# Substitutions in a minibinder against a DUF2384 protein

The target is a DUF2384 domain-containing protein from Xanthomonadaceae.

Target sequence: MTSSPGVPDPTSILAMAAARRTELSRNWATAEDLGAGATEMRKSGQLLGVYLTDPQPHYRFPAWQFQQDGWPVAHFSEMLRIMRDHGGYLDKDRSPTGWSEVEWFLTPHVLLNGECPAEVLAHDPQAVLEAARIEFIEDGNAGGF

Starting binder sequence: MSKKEKKILEKLKKDPKSEEKNVLAGHYVKSFSKEELKDVANSEKKGDDAEHIEAFRKRAKRELRRRR

Structure prediction before any mutation:
């Protein structure tokens, strides 16, 4: 029984988010799958890893950041840097979980003709970089919508 | 702040971790009207509520952009 029909229960919202995160990340590689260096690349901002606790604390790495050769798409570390430095994606209290960044990459973007950044990365990483610059540097400084 | 916004802020204050605040704020703003989103996005923050209002502000701005 919900306690308020107009404001959903936080526990239910958090459970739905956890279920979605499990579903999204089910086939993403772990640090073990990627091999030596993956953890350091995540910590240095070269890879995007998301934090999970099930079955144990670990990171998984969204598949769409990688080219067929196994390296991140062009400009990917710069995109992450812009988001952290200008977009408020830093976790001031703890290490970032990566999930806010994933949400940005999976959300349709007006500057990408309604495609999400993750869909565009493989064929036009420069367009994704430019969208991030406009959204987080130029529009962020203007204070408008 | 509206009654709806104040109720949500009180739920956020029950000491969830920073990531949980972001998840909750992102969920709640999706039910807001454009006018409510603008109200939250343009709100000023002072005092003990600043951290929680900031999560709302950021998510409201993002939602307005998404709806554009």
């Amino acid at each position: 029984m919900t306690s308020s029909p107009g404001v959903p229960d936080p526990t239910s919202i958090l459970a739905m988010a956890a279920a979605r995160r499990t579903e999204l990340s089910r086939n993403w590689a772990t640090a073990e799958d990627l091999g030596a260096g993956a953890t350091e690349m995540r910590k240095s901002g070269q890879l995007l890893g998301v934090y999970l606790t099930d079955p144990q604390p670990h990171y998984r790495f969204p598949a769409w950041q990688f080219q067929q050769d196994g390296w991140p798409v062009a400009h990917f570390s710069e995109m992450l840097r812009i988001m952290r430095d200008h977009g408020g994606y830093l976790d001031k209290d703890r290490s970032p979980t990566g999930w806010s960044e994933v949400e940005w990459f999976l959300t349709p973007h007006v500057l990408l003709n309604g495609e999400c950044p993750a869909e565009v990365l493989a064929h036009d990483p420069q367009a994704v970089l430019e969208a991030a610059r406009i959204e987080f540097i130029e529009d962020g400084n203007a204070g408008g919508f | 702040m509206s009654k709806k916004e104040k109720k949500i802020l009180e739920k956020l204050k029950k000491d969830p971790k920073s990531e949980e605040k972001n998840v909750l704020a992102g969920h709640y703003v999706k039910s807001f009207s454009k006018e409510e989103l603008k109200d939250v996005a343009n709100s000023e923050k002072k005092g003990d509520d600043a951290e929680h209002i900031e999560a709302f502000r950021k998510r409201a701005k993002r939602e307005l952009r998404r709806r554009r």

All structures and outcomes here are computed predictions, untested by experiment.

## Candidate 1: Glu19Asp + Glu20Asp

In binder helix 2, Glu19 forms a salt bridge with target Arg21 and a hydrogen bond with target Thr97, while Glu20 rests against target Leu14. Shortening both is predicted to boost binding, and this becomes the parent sequence. The aspartates keep those contacts, perhaps with less flexibility to surrender, although binder Asn22 loses its hydrogen bond to target Ser100.

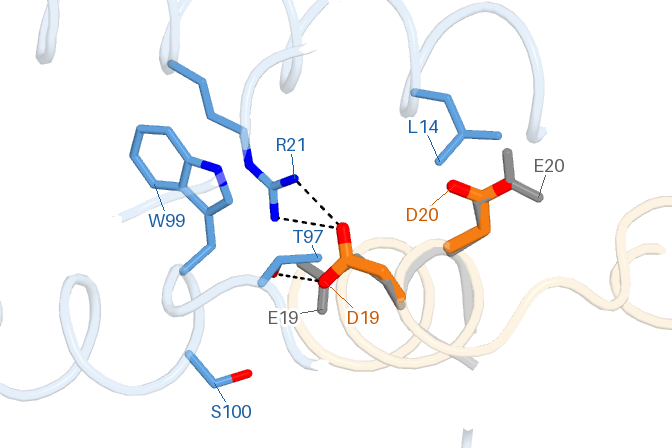
Glu19Asp + Glu20Asp, with old side chains gray, new ones orange, and target residues including Leu14, Arg21 and Thr97 blue. Throughout, dashed lines are the polar contacts of just the one model drawn; some don't hold up in repeat predictions, and the text doesn't count them.

## Candidate 2: Asp20Ala + Lys58Arg

Asp20 touches target Leu14, and Lys58 in helix 4 hydrogen-bonds to the backbone of target Gly88. The modelled interface deteriorates sharply. No reliable binding arrangement emerges, so contacts cannot show which substitution is responsible.

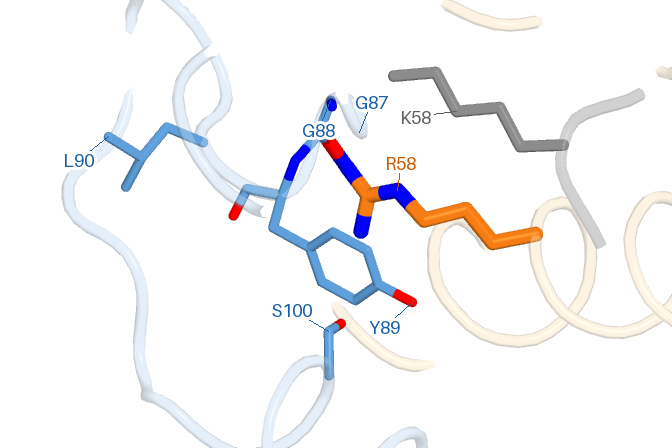
Lys58Arg beside target Gly87, Gly88 and Tyr89.

## Candidate 3: Arg59Pro + Arg62Pro

In helix 4, Arg59 pairs with target Glu103 and Arg62 hydrogen-bonds to target Tyr89. This candidate is expected to be a weaker binder. Its placement is uncertain, plausibly because prolines disrupt the helix's backbone hydrogen bonds.

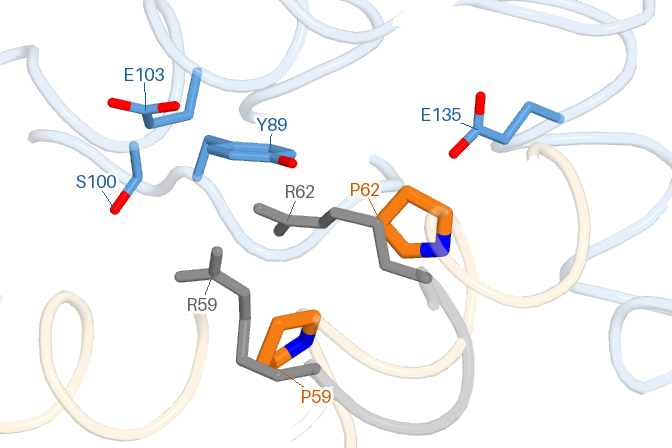
Arg59Pro + Arg62Pro near target Tyr89, Glu103 and Glu135.

## Candidate 4: Arg66Leu

Arg66, late in helix 4, lies against target Thr107. Leucine comes out behind in the prediction. The binder shifts, with Leu66 meeting target Val110 and Arg62 gaining a salt bridge to target Glu135. Binder Tyr28 leaves target Val7, so the movement may cost more than it gains.

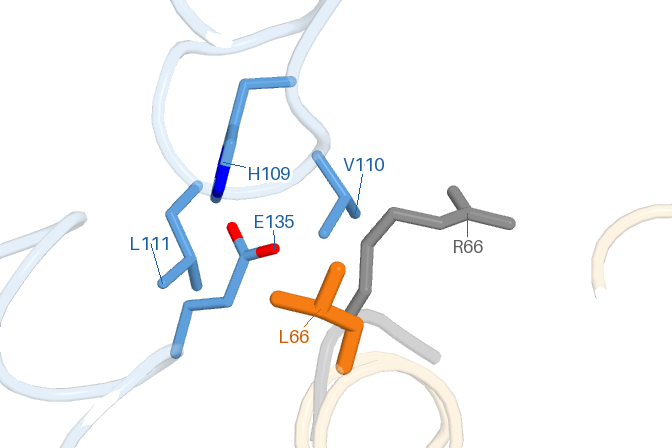
Arg66Leu near target His109 and Val110, with the old binder laid onto the new pose.

## Candidate 5: His27Tyr + Tyr28Gln + Arg65Lys

His27 and Tyr28 in helix 2 both touch target Ile13. Tyr28 also contacts the target's Val7 and Pro8 backbone, and Arg65 in helix 4 pairs with target Glu135. Together, the substitutions are predicted to diminish binding greatly. The binder cannot be placed reliably, and losing the Tyr28 ring from a nonpolar patch is one possible cause.

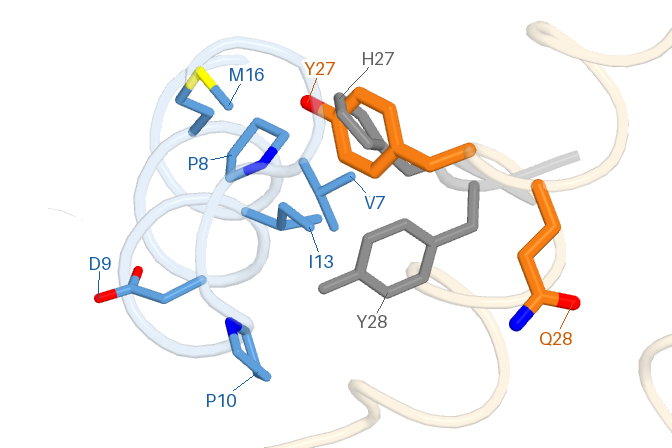
His27Tyr + Tyr28Gln laid onto the earlier pose, near target Val7, Pro8 and Ile13.

## Candidate 6: Arg59His

Arg59 forms a salt bridge with target Glu103. With histidine, predicted binding is about the same, and the parent sequence stays. The binder shifts and His59 finds no lasting partner, suggesting that this bridge is dispensable.

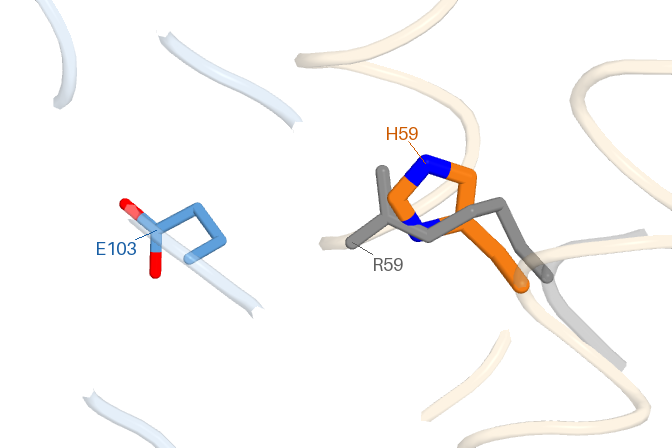
Arg59His beside target Glu103.

## Candidate 7: His27Phe + Arg62Lys + Arg65Lys

His27, Arg62 and Arg65 contact target Ile13, Tyr89 and Glu135, respectively. The candidate falls far behind in the prediction, with no dependable binding geometry. Lysine keeps arginine's charge but lacks its broad hydrogen-bonding tip, which may matter, though Phe27 could also contribute.

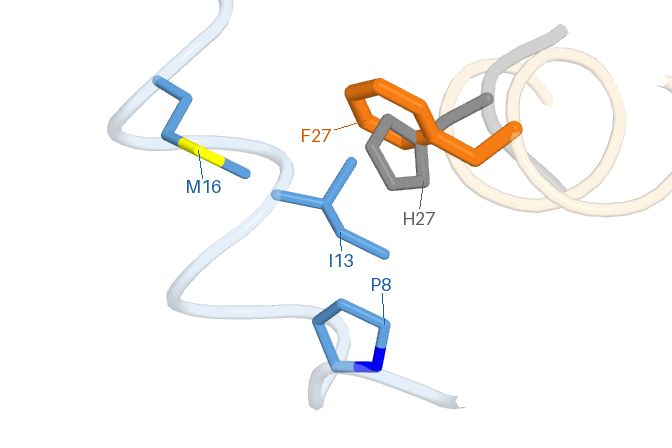
His27Phe laid onto the earlier pose, near target Pro8, Ile13 and Met16.

## Candidate 8: Lys30Asn + Arg65Lys

Lys30 in helix 2 pairs with target Glu103, and Arg65 with target Glu135. A much weaker binder is expected. Its position is unresolved, possibly because two links to acidic target residues are disturbed at once.

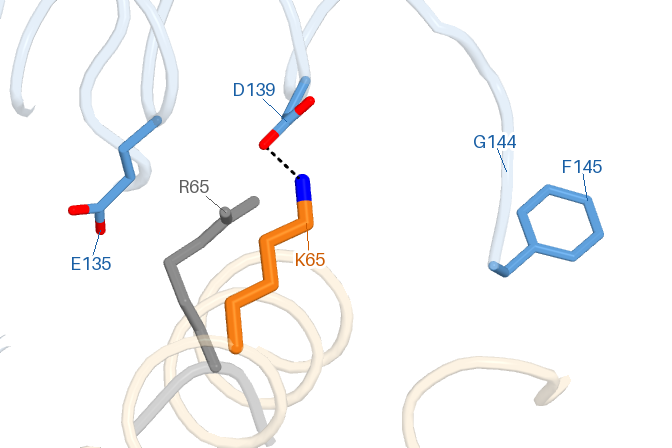
Arg65Lys near target Glu135, Asp139 and Phe145.

## Candidate 9: Asp19Tyr + His27Asn + Arg68Ser

Asp19 engages target Arg21 and Thr97, His27 touches target Ile13, and the terminal Arg68 holds target Phe145. Predicted binding diminishes steeply. No convincing complex forms in the model. Removing the charge opposite target Arg21 may contribute, but the three effects cannot be separated.

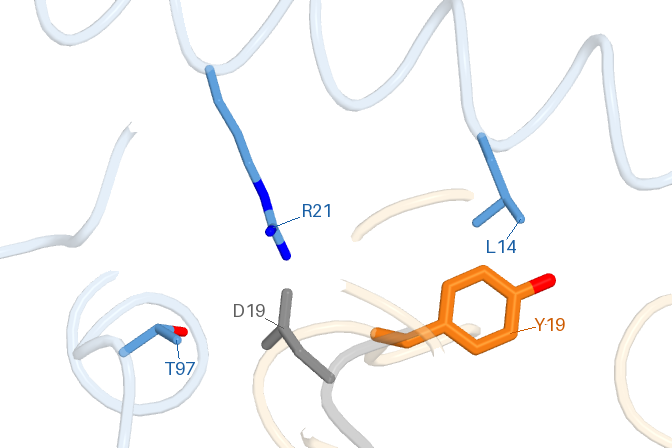
Asp19Tyr near target Leu14, Arg21 and Thr97.

## Candidate 10: Lys11Leu

Lys11 in helix 1 leans on target Pro10. The modelled interface improves, and leucine joins the parent sequence. Leu11 touches the same proline, whose nonpolar ring probably suits a hydrocarbon neighbor better than a charged one.

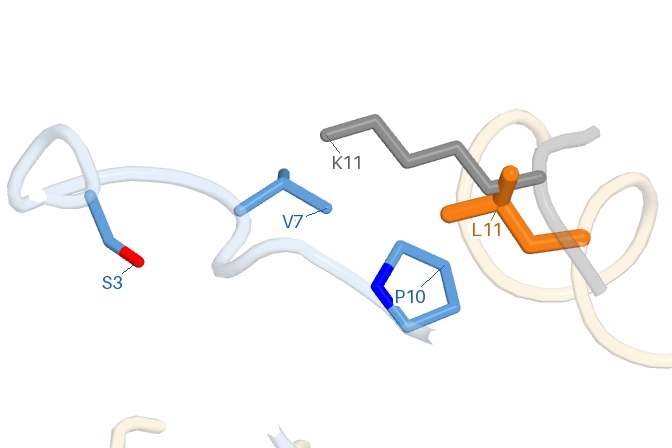
Lys11Leu beside target Ser3, Val7 and Pro10.

## Candidate 11: Asp15Phe + Glu51His

Asp15, in a binder loop, only grazes target Leu14, while Glu51 in helix 4 sits near the similarly negative target Asp93. The pair comes out ahead in the prediction and is carried forward.

Phe15 covers target Pro10 and Leu14, His51 makes no persistent contact, and binder Asn22 regains its hydrogen bond to target Ser100. Added hydrophobic burial, reduced repulsion or both could explain the gain.

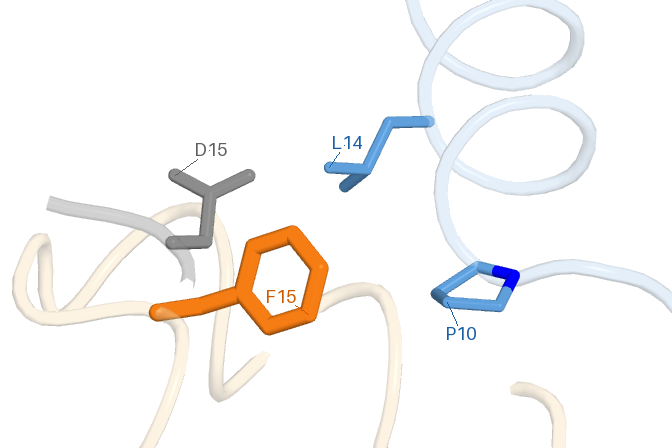
Asp15Phe beside target Pro10 and Leu14.

## Candidate 12: Asp49Thr

Asp49 in helix 4 has no regular partner on the target. The prediction is essentially unchanged, and threonine is not adopted. It finds no partner either, which likely explains the indifference.

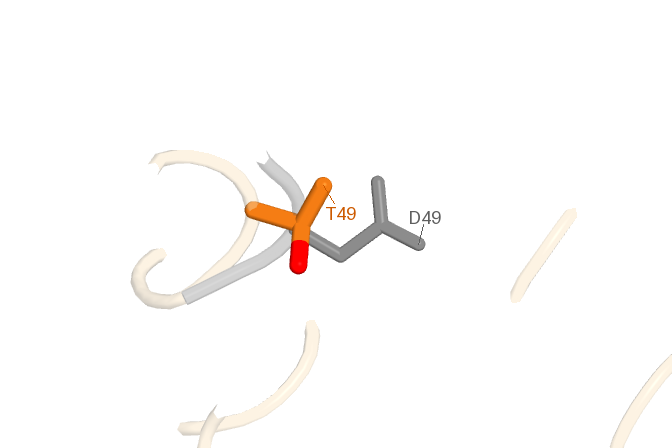
Asp49Thr, with no target residue close enough to draw.

## Candidate 13: Lys61Tyr

Lys61 in helix 4 lies against target Phe145. Tyrosine comes out level in the prediction, so lysine stays. Tyr61 keeps the contact while binder Arg65 loses its own with Phe145, perhaps an even trade.

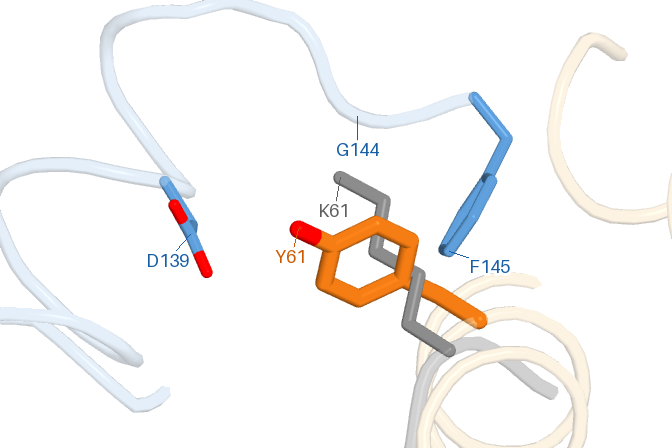
Lys61Tyr near target Asp139, Gly144 and Phe145.

## Candidate 14: Ser18Asp + Arg65Met + Arg66Leu

Ser18 in helix 2 touches target Asp91. Arg65 bridges to target Glu135 and Asp139 and touches target Phe145, while Arg66 meets target Thr107. This combination is expected to be a stronger binder, and all three substitutions enter the parent sequence.

Met65 nestles against target His109, Glu135 and Asp139, and Leu66 stays on target Thr107. Nonpolar packing may outweigh the lost salt bridges, the lost hydrogen bond from Arg62 to target Tyr89, and the like charges of Asp18 and target Asp93. Arg66Leu alone is unfavorable in candidate 4, so its effect may depend on context or be offset here.

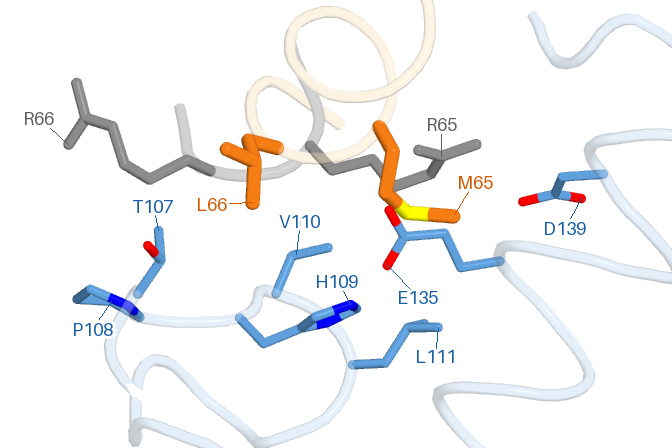
Arg65Met + Arg66Leu near target Thr107, His109, Glu135 and Asp139.

## Candidate 15: Asp19Gln + Arg62His

Asp19 pairs with target Arg21 and bonds to target Thr97, while Arg62 now rests on target Trp104 and pairs with target Glu135. The modelled interface deteriorates. Gln19 merely brushes target Arg21, Thr97 and Trp99, and His62 keeps both partners but trades its salt bridge for a hydrogen bond. Losing two charge pairs probably outweighs a new contact between binder His51 and target Lys92.

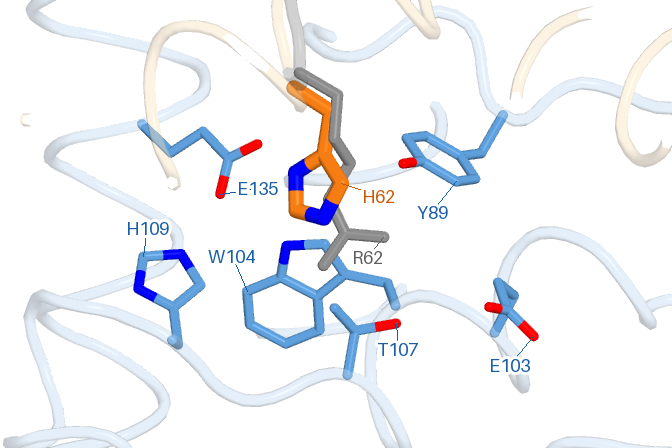
Arg62His near target Tyr89, Trp104 and Glu135.

## Candidate 16: Phe15Val + Asp19Tyr + Asp20Lys

Phe15 covers target Pro10 and Leu14, Asp19 holds target Arg21 and Thr97, and Asp20 adjoins target Leu14. These substitutions are predicted to diminish binding severely, leaving no trustworthy placement. Reduced hydrophobic cover and lost negative charge near target Arg21 are both plausible causes.

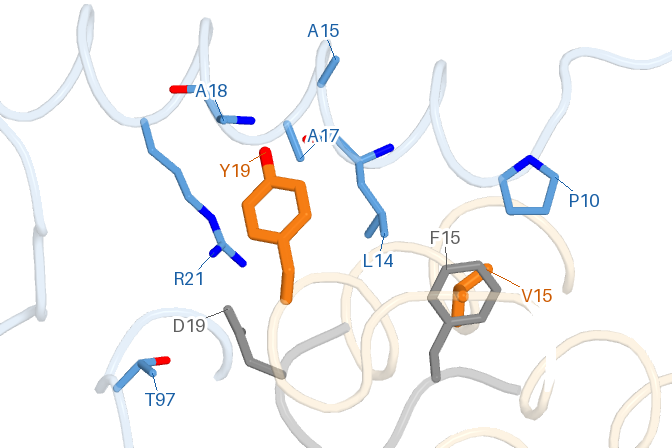
Phe15Val + Asp19Tyr laid onto the earlier pose, near target Pro10, Leu14 and Arg21.

## Candidate 17: Phe15Val + Lys58Asp

Phe15 spans target Pro10 and Leu14, and Lys58 rests on target Gly88. The candidate comes out behind in the prediction. Val15 seems too short to reach the target, and Asp58 only skims target Gly87 and Gly88. Binder His51 gains contact with target Lys92, but Asp19 fits less closely against target Thr97 and Arg59 loses its bridge to target Glu103. Either substitution could be responsible.

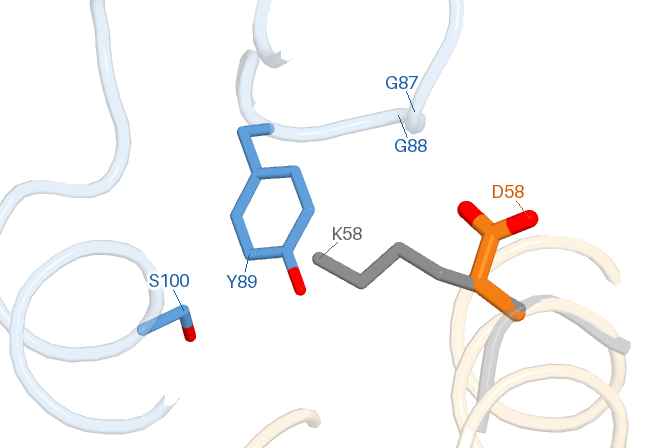
Lys58Asp beside target Gly87, Gly88 and Tyr89.

## Candidate 18: Val23Glu + His27Phe + Arg62Lys

Val23 in helix 2 sits against target Leu14 and Ala17, His27 against target Ile13, and Arg62 against target Trp104 and Glu135. The modelled interface deteriorates greatly.

Glu23 gains a salt bridge to target Arg21, but leaves target Leu14 and lies near the negative target Glu103. Phe27 touches target Pro8 and Ile13, and Lys62 moves to target Thr107. Binder Tyr28 and Arg68 lose their bonds to target Pro8 and Asp139, respectively. Placing a charge in a hydrophobic patch is a likely contributor, though it is not tested alone.

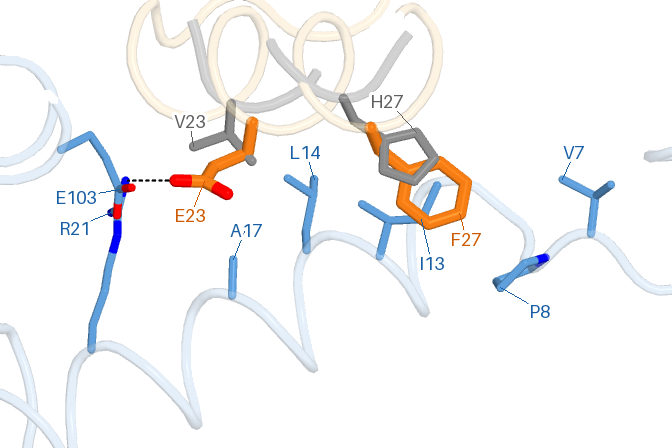
Val23Glu + His27Phe near target Ile13, Leu14, Arg21 and Glu103.

## What the predictions favor

Candidate 14 is the best design overall, with a confidently modelled interface and far better predicted binding than the start. It carries Lys11Leu + Asp15Phe + Ser18Asp + Glu19Asp + Glu20Asp + Glu51His + Arg65Met + Arg66Leu.

Final binder sequence: MSKKEKKILELLKKFPKDDDKNVLAGHYVKSFSKEELKDVANSEKKGDDAHHIEAFRKRAKRELMLRR

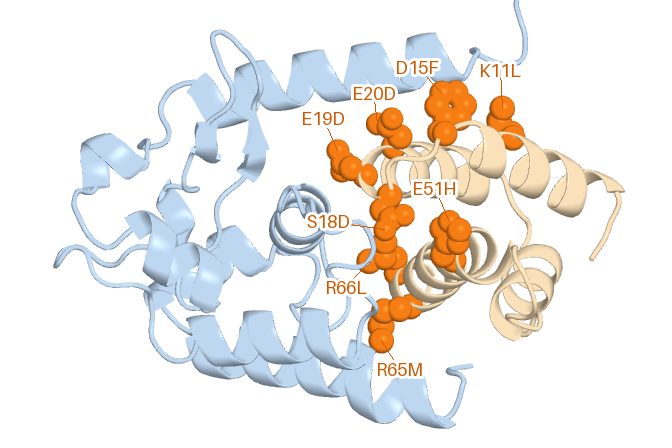
The final complex, with the target pale blue, the binder pale orange and side chains that differ from the start as orange spheres.

The predictions favor hydrophobic cover over the target's Val7, Pro10, Ile13, Leu14 and Ala17. The binder supplies it through aliphatic Leu11, Val23 and Leu24 and the rings of Phe15, His27 and Tyr28. Beside this patch, short acidic side chains suit binder positions 19 and 20, with Asp19 engaging target Arg21 and Thr97.

At the binder's other end, the preferred design pairs Arg62 and Arg68 with target Glu135 and Asp139, and sets nonpolar Met65 and Leu66 against target His109 and Thr107. Binder positions 49, 59 and 61 each tolerate the single substitution tried.

The predictions discourage prolines in helix 4, a charge at binder position 23, shrinking Phe15, removing the acids at 19 and 20, replacing Lys58, and lysine at 62 or 65. These warnings all come from combined substitutions, so the cost of each alone remains uncertain.